# Reading a nanobody interface with an SgcJ/EcaC family oxidoreductase

The target, an SgcJ/EcaC family oxidoreductase from Actinomycetes: MTALHASTPESVLSLLGTALAEGRPDDAASLYEPDAVFFYAPGTAPKTGRDEIRSALADLVAIHPTMHNDVLRTVVVGDIATVVNAWRIDGTRPDGRPIAMSAVSTDVLRRRADDSWAILIDDPWGVSR

The starting nanobody: EVQLVESGGGLVQPGGSLTLSCAASGSDILLMSMAWYRQAPGKKRELVAGITFAYSTKYMDSVKGRFTISRDNAKNSVYLQMNSLRAEDTAVYYCAARFFGLSLREGDMDYWGQGTLVTVSS

Co-folded model of the target and the binder:
Amino acid sequence: MTALHASTPESVLSLLGTALAEGRPDDAASLYEPDAVFFYAPGTAPKTGRDEIRSALADLVAIHPTMHNDVLRTVVVGDIATVVNAWRIDGTRPDGRPIAMSAVSTDVLRRRADDSWAILIDDPWGVSR
Amino acid sequence: EVQLVESGGGLVQPGGSLTLSCAASGSDILLMSMAWYRQAPGKKRELVAGITFAYSTKYMDSVKGRFTISRDNAKNSVYLQMNSLRAEDTAVYYCAARFFGLSLREGDMDYWGQGTLVTVSS
């Protein structure tokens, strides 16, 4: 269960969405490379490394998110992929009120030695303002 | 881009009142936890009051009962009502925001305003 294996660049996003929806921030963080960067908050310095990224993912889990992905483009060259994804997250704040957000991301993924893919650069706002 | 702009600072006598405002632009404060920090000369910046995006509030002990944080989502603004002001409340007050998270810790704040000076003096 804890050893997630994303066989394609796009499947990383599906596994991420499932882990977040199931309240499993450690599993979600495992989809990121140890040296990954995550531009979680728009316009700010990224979260770096698994501990910071895991913490940001735990905040996202707190709204009980449902992630919807519409992959617009995938390009693979060797062990590197780029994915452009129109995503939407619907959730519920801790006070019970609904919350939603959406944007178009640019992600860079890297193939691991076991042929699984993982996120190296996560920029949810990469195409958005 | 997200920007936070404080206003409402000034000179006030001990026992007086001020209301600080923090206007946000570039994102909806509904997606944020918001905080007021302050820094007096020669002191570390400290959390004064915070309000999470789940509307939980937190206050430093010395301001409890005197200060009230509130938010107005329609105006995309956060306020700090400061009553019964004391000389030790003199500081630059900063608005800060945490995108999509409940933490109010200084190191977790994603956005900072430039600050507004409050001076409590006779």

The site spans a target loop from Y40 to K47, nearby W125, a helix carrying D59 and I63, and a strand-and-loop stretch from R93 to M101. Both chains are numbered sequentially, without an antibody numbering scheme.

All structures and outcomes here come from computation, not measurement. Each step mutates the template, meaning the best nanobody so far.

## The CDR loops around target I63 and I99

Step 1 makes F53R and F100Y. Binder F53 rests against target I63, R93 and P94, while F100 touches target Y40, L60, I63, I99 and M101. How does the pair alter recognition of the target?

Result: Predicted recognition worsens greatly, and no reliable pose emerges. An arginine near target R93 may be repelled, though either mutation could be responsible.

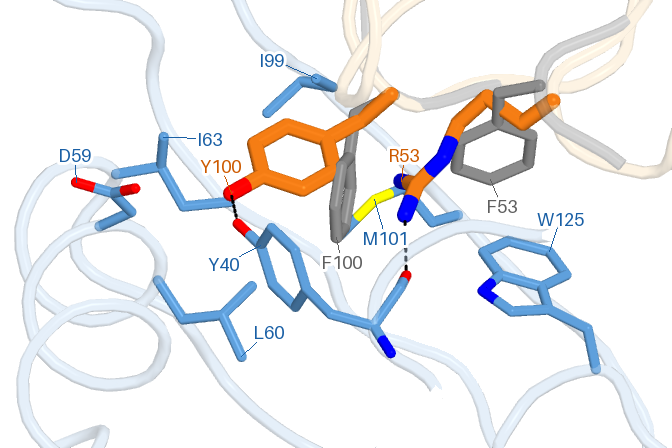
F53R and F100Y with the old binder superimposed, old side chains gray, new ones orange, and target residues including Y40, I63 and I99 blue. Dashes in these pictures mark polar contacts in a single prediction; the discussion ignores those that don't recur across predictions.

Step 2 combines R98F with F100L. Binder R98 forms a salt bridge with target D59, beside the hydrophobic patch that binder F100 covers. Should we consider this variant a downgrade?

Result: Yes, a large predicted downgrade, with no trustworthy placement. Losing the salt bridge is a plausible cause.

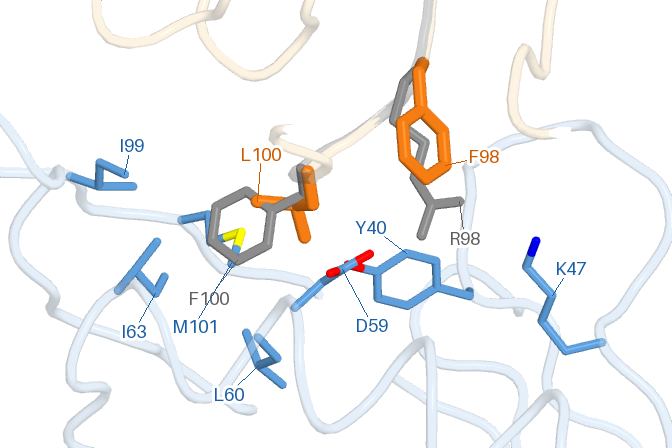
R98F and F100L, shown with target Y40, K47, D59 and I63.

Step 3 makes L30D and L31F in CDR1. Binder L30 only grazes target R93 and I99, and L31 leans on I99. If you ordered this variant, would you expect better or worse binding?

Result: Better; predicted binding improves, and this becomes the template. D30 makes a salt bridge and a backbone hydrogen bond with target R93, while F31 reaches target M101 as well as I99. Both charge pairing and broader packing may contribute.

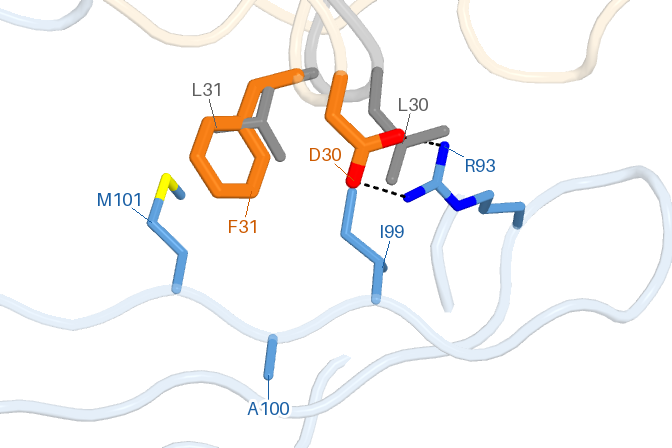
L30D and L31F beside target R93, I99, A100 and M101.

## CDR2 and the far end of CDR3

Step 4 pairs F53Q with D110I. Binder F53 now lies against target I63, R93 and I99, and D110 touches target A41. What happens to recognition?

Result: It is predicted to worsen sharply, leaving the pose uncertain. Glutamine probably suits the nonpolar contacts poorly, and isoleucine removes a negative charge near target K47.

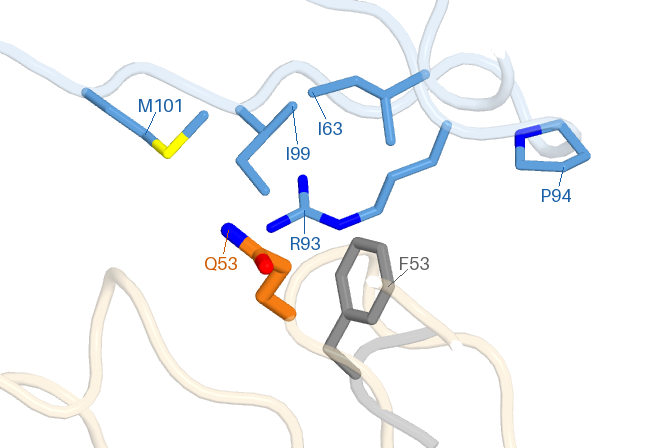
F53Q among target I63, R93, P94, I99 and M101.

Step 5 tries F53Y, in that same niche, with Y111T. Binder Y111 touches target T44 and hydrogen-bonds to the backbone of target P42. Is this a downgrade from the template?

Result: No, essentially a lateral move in the prediction, so the template stays. Y53 contacts target I63, R93 and P94 and adds a backbone hydrogen bond to R97, while T111 scarcely reaches T44. Binder D110 gains a salt bridge to target K47, and F100 loses its packing against target Y40. Gains and losses may cancel.

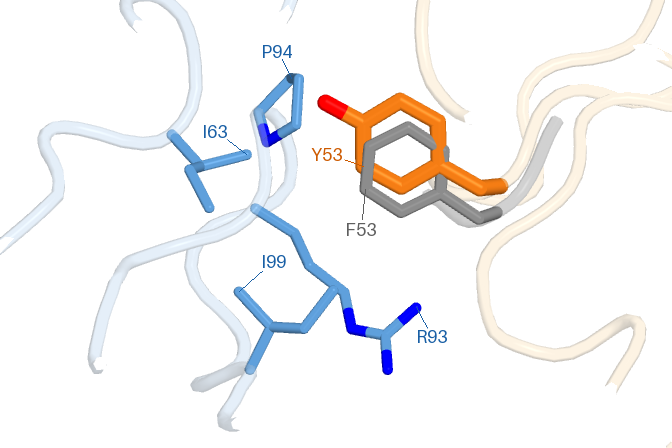
F53Y with target I63, R93, P94 and I99.

Step 6 introduces A54Y and D110Y. Binder A54 sits against target P94, and D110 against target A41. Would this variant bind better or worse?

Result: Worse; predicted binding drops steeply. Y54 touches target R93 and P94, and Y110 touches target A41, T44 and K47. These added contacts do not explain the drop, although crowding or the missing acid might.

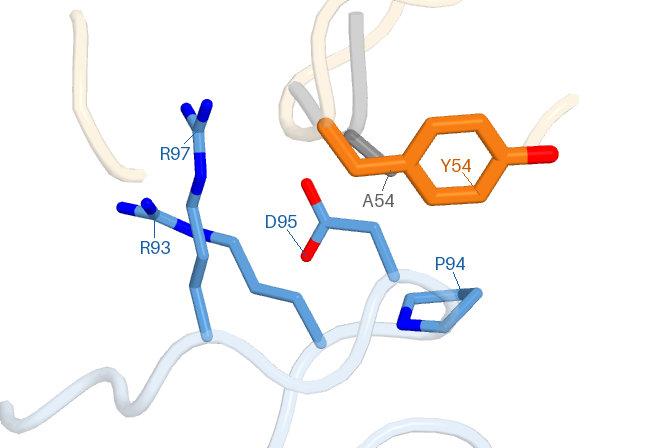
A54Y beside target R93, P94, D95 and R97.

Step 7 makes D110F and Y111S, replacing the binder residues that meet target A41, P42 and T44. How does recognition respond?

Result: Computed recognition is far worse, with no dependable pose. Removing both the acid and the tyrosine may loosen the hold on this target loop.

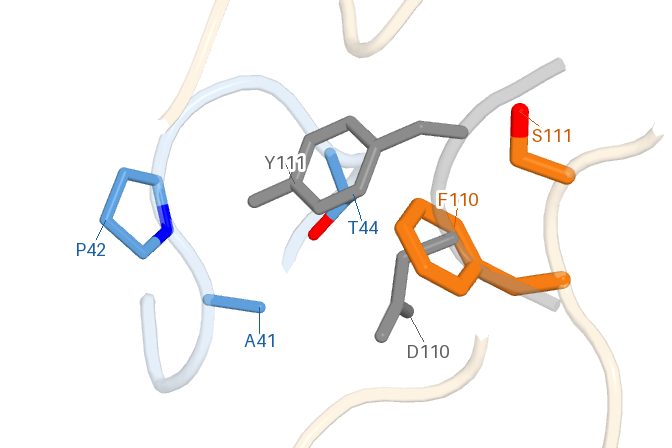
D110F and Y111S with target A41, P42 and T44.

Step 8 combines F31L with F53I. Binder F31 covers target I99 and M101, and F53 covers target I63, R93 and I99. Should this count as a downgrade?

Result: No, it is predicted to be about level, and the template is kept. L31 retains only I99, while I53 makes backbone hydrogen bonds to target R93 and R97. At target Y40, binder F99 and F100 lose packing, but R98 gains it and F99 adds a backbone hydrogen bond. These adjustments may offset the lost rings.

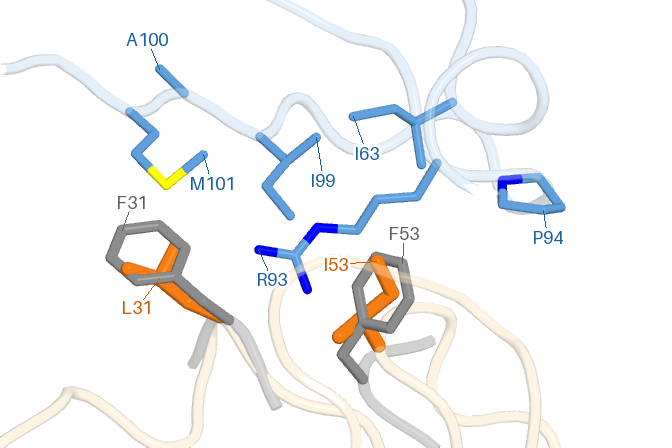
F31L and F53I, shown with target I63, R93, I99 and M101.

## Along the target helix and the Y40 loop

Step 9 makes G101K and Y111V. Binder G101 just brushes target D59, while Y111 meets target P42 and T44. Before ordering it, would you bet on stronger or weaker binding?

Result: Predicted binding is much weaker, and the pose is unresolved. Lysine might seem a match for D59, but the loop may need glycine's small size or flexibility. The lost tyrosine could also matter.

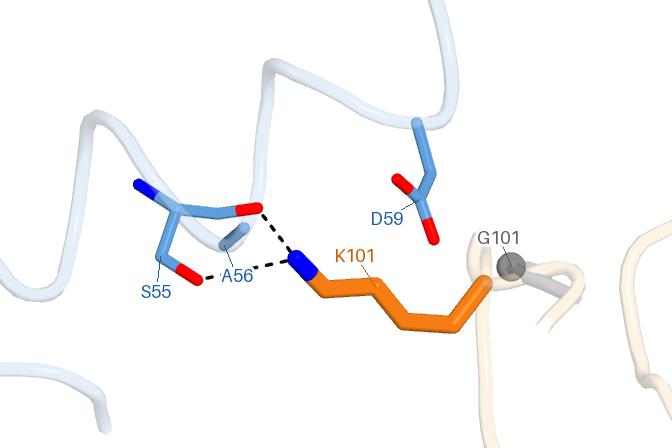
G101K near target S55, A56 and D59.

Step 10 pairs F53D with Y111S, replacing one binder ring at target I63, R93 and I99 and another at target P42 and T44. How does this alter recognition?

Result: Modelled recognition worsens greatly, with no convincing placement. Even with R93 nearby, burying an acid among nonpolar groups is probably costly, and serine may add to the loss.

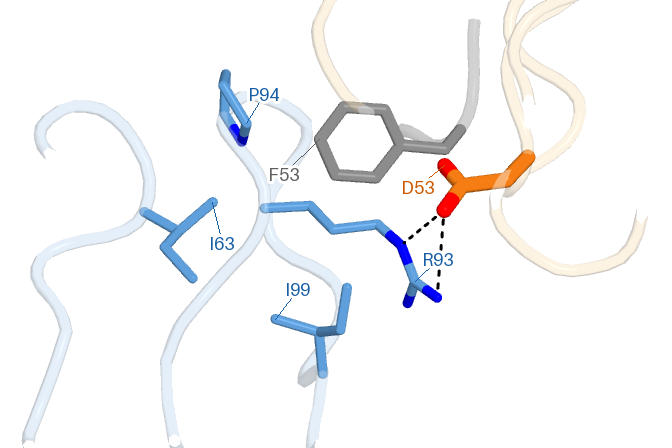
F53D with target I63, R93, P94 and I99.

Step 11 makes R98D and G101Y. Both original binder residues face target D59, the arginine through a salt bridge and the glycine with a faint touch. Is the variant a downgrade?

Result: Yes, a severe one by prediction, and its contacts cannot be trusted. D98 may repel D59, and tyrosine may not fit where glycine does.

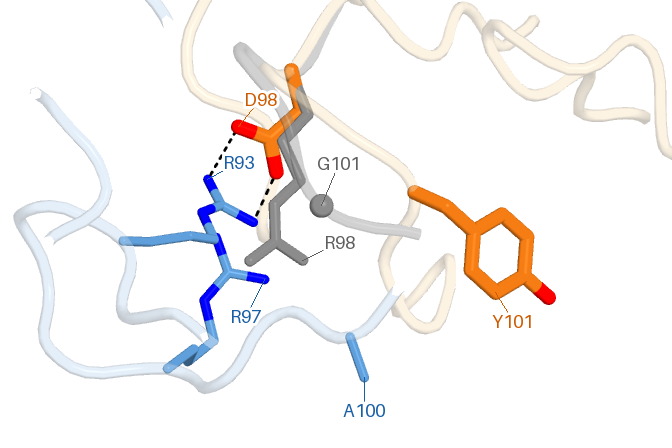
R98D and G101Y with the old binder superimposed, shown with target R93, R97 and A100.

Step 12 adds two hydroxyls through F99Y and F100Y. Binder F99 contacts target Y40, A41, P42 and W125, and F100 contacts target Y40, I63, I99 and M101. Does binding get better or worse?

Result: Neither; predicted binding is about the same, and the template stands. Y99 keeps its partners except Y40, while Y100 lies against target D59, L60 and M101. The patch seems able to accommodate some rearrangement.

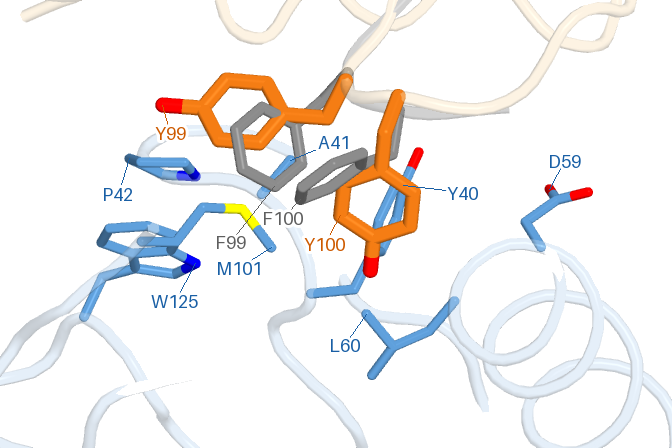
F99Y and F100Y among target Y40, P42, D59, M101 and W125.

## CDR2 near target R97, alongside CDR3

Step 13 combines Y55H with F100V. Binder Y55 leans on target R97, and F100 on target Y40, I63, I99 and M101. What do these mutations do to recognition?

Result: Predicted recognition improves, and both enter the template. H55 keeps the packing against R97 and adds a hydrogen bond to it. V100 touches I63 and M101 and forms a backbone hydrogen bond with Y40. Elsewhere, binder D30 gains a salt bridge to R97 and D110 a backbone hydrogen bond to target T44, although binder R98 nears the like charge of target K47. The smaller side chains may let the loops settle, but neither earns the credit alone.

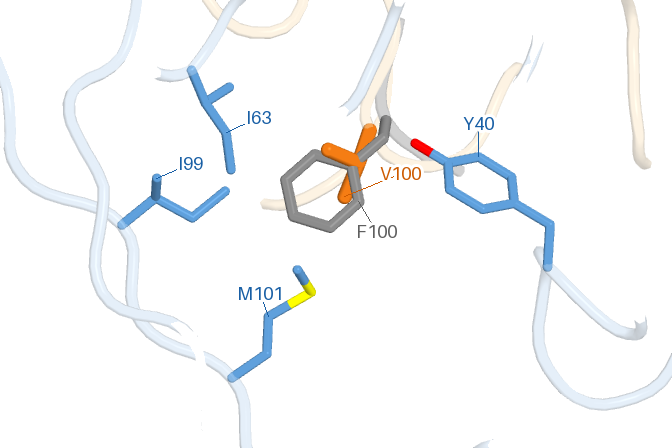
F100V with target Y40, I63, I99 and M101.

Step 14 makes F53M and Y111W. Binder F53 now contacts target I63, R93, P94 and I99, while Y111 meets target A41, P42 and T44. Should we call this a downgrade?

Result: Yes, a predicted downgrade. M53 packs against R93 alone, keeping the backbone hydrogen bond to target R97 but losing the one to R93. W111 holds A41 and P42 but gives up T44. Thinner packing at position 53 is a likely contributor.

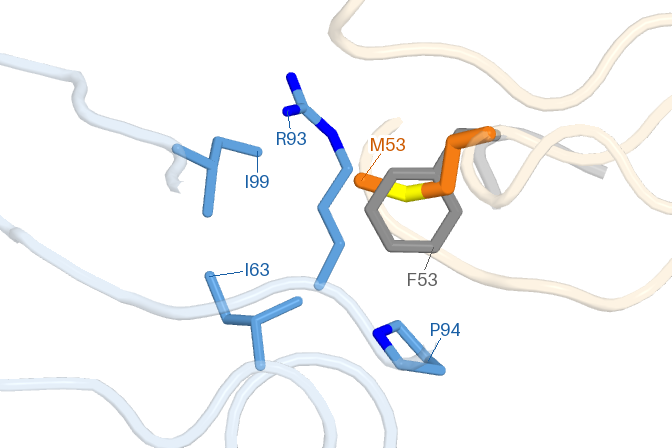
F53M beside target I63, R93, P94 and I99.

Step 15 pairs F53Y with R98P. Binder F53 sits between target I63 and the R93 stretch, and R98 pairs with target D59 while lying near K47. Would ordering this variant get you a better or worse binder?

Result: Far worse in predicted binding, with no credible pose. Since F53Y is tolerated in step 5, suspicion falls on proline, which removes the salt bridge and constrains the backbone.

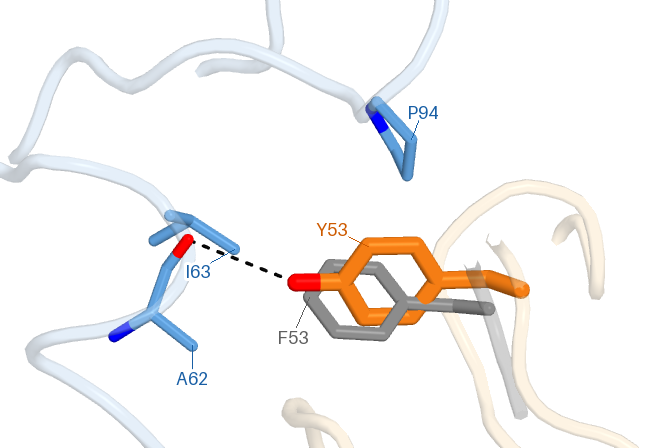
F53Y with the old binder superimposed, shown with target A62, I63 and P94.

## The whole interface

The best design overall carries L30D, L31F, Y55H and F100V: EVQLVESGGGLVQPGGSLTLSCAASGSDIDFMSMAWYRQAPGKKRELVAGITFAHSTKYMDSVKGRFTISRDNAKNSVYLQMNSLRAEDTAVYYCAARFVGLSLREGDMDYWGQGTLVTVSS

It is predicted to bind far better than the start, with moderate confidence in its modelled interface.

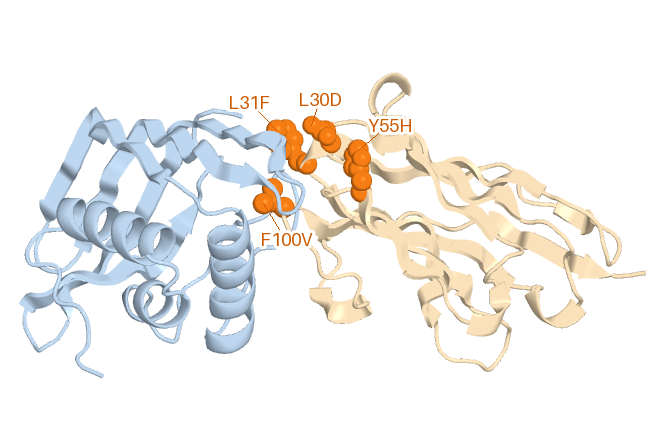
The final complex, target pale blue and binder pale orange, with side chains that differ from the start as orange spheres.

What does this target want from a binder? The predictions favor polar partners for target R93 and R97, supplied by an acid at binder position 30 and histidine at 55. They favor hydrophobic cover for target I63, I99 and M101 from positions 31, 53 and 100, where valine is large enough at 100, and an aromatic ring at 99 against target P42 and W125. They also favor keeping binder R98 opposite target D59, D110 near target K47, and Y111 along the P42 loop, though threonine is tolerated there in one pairing.

The predictions disfavor charged residues or glutamine at 53, bulky side chains at 54 and 101, and replacing R98 or D110. Because the mutations all come in pairs, each of these single-position preferences remains an inference.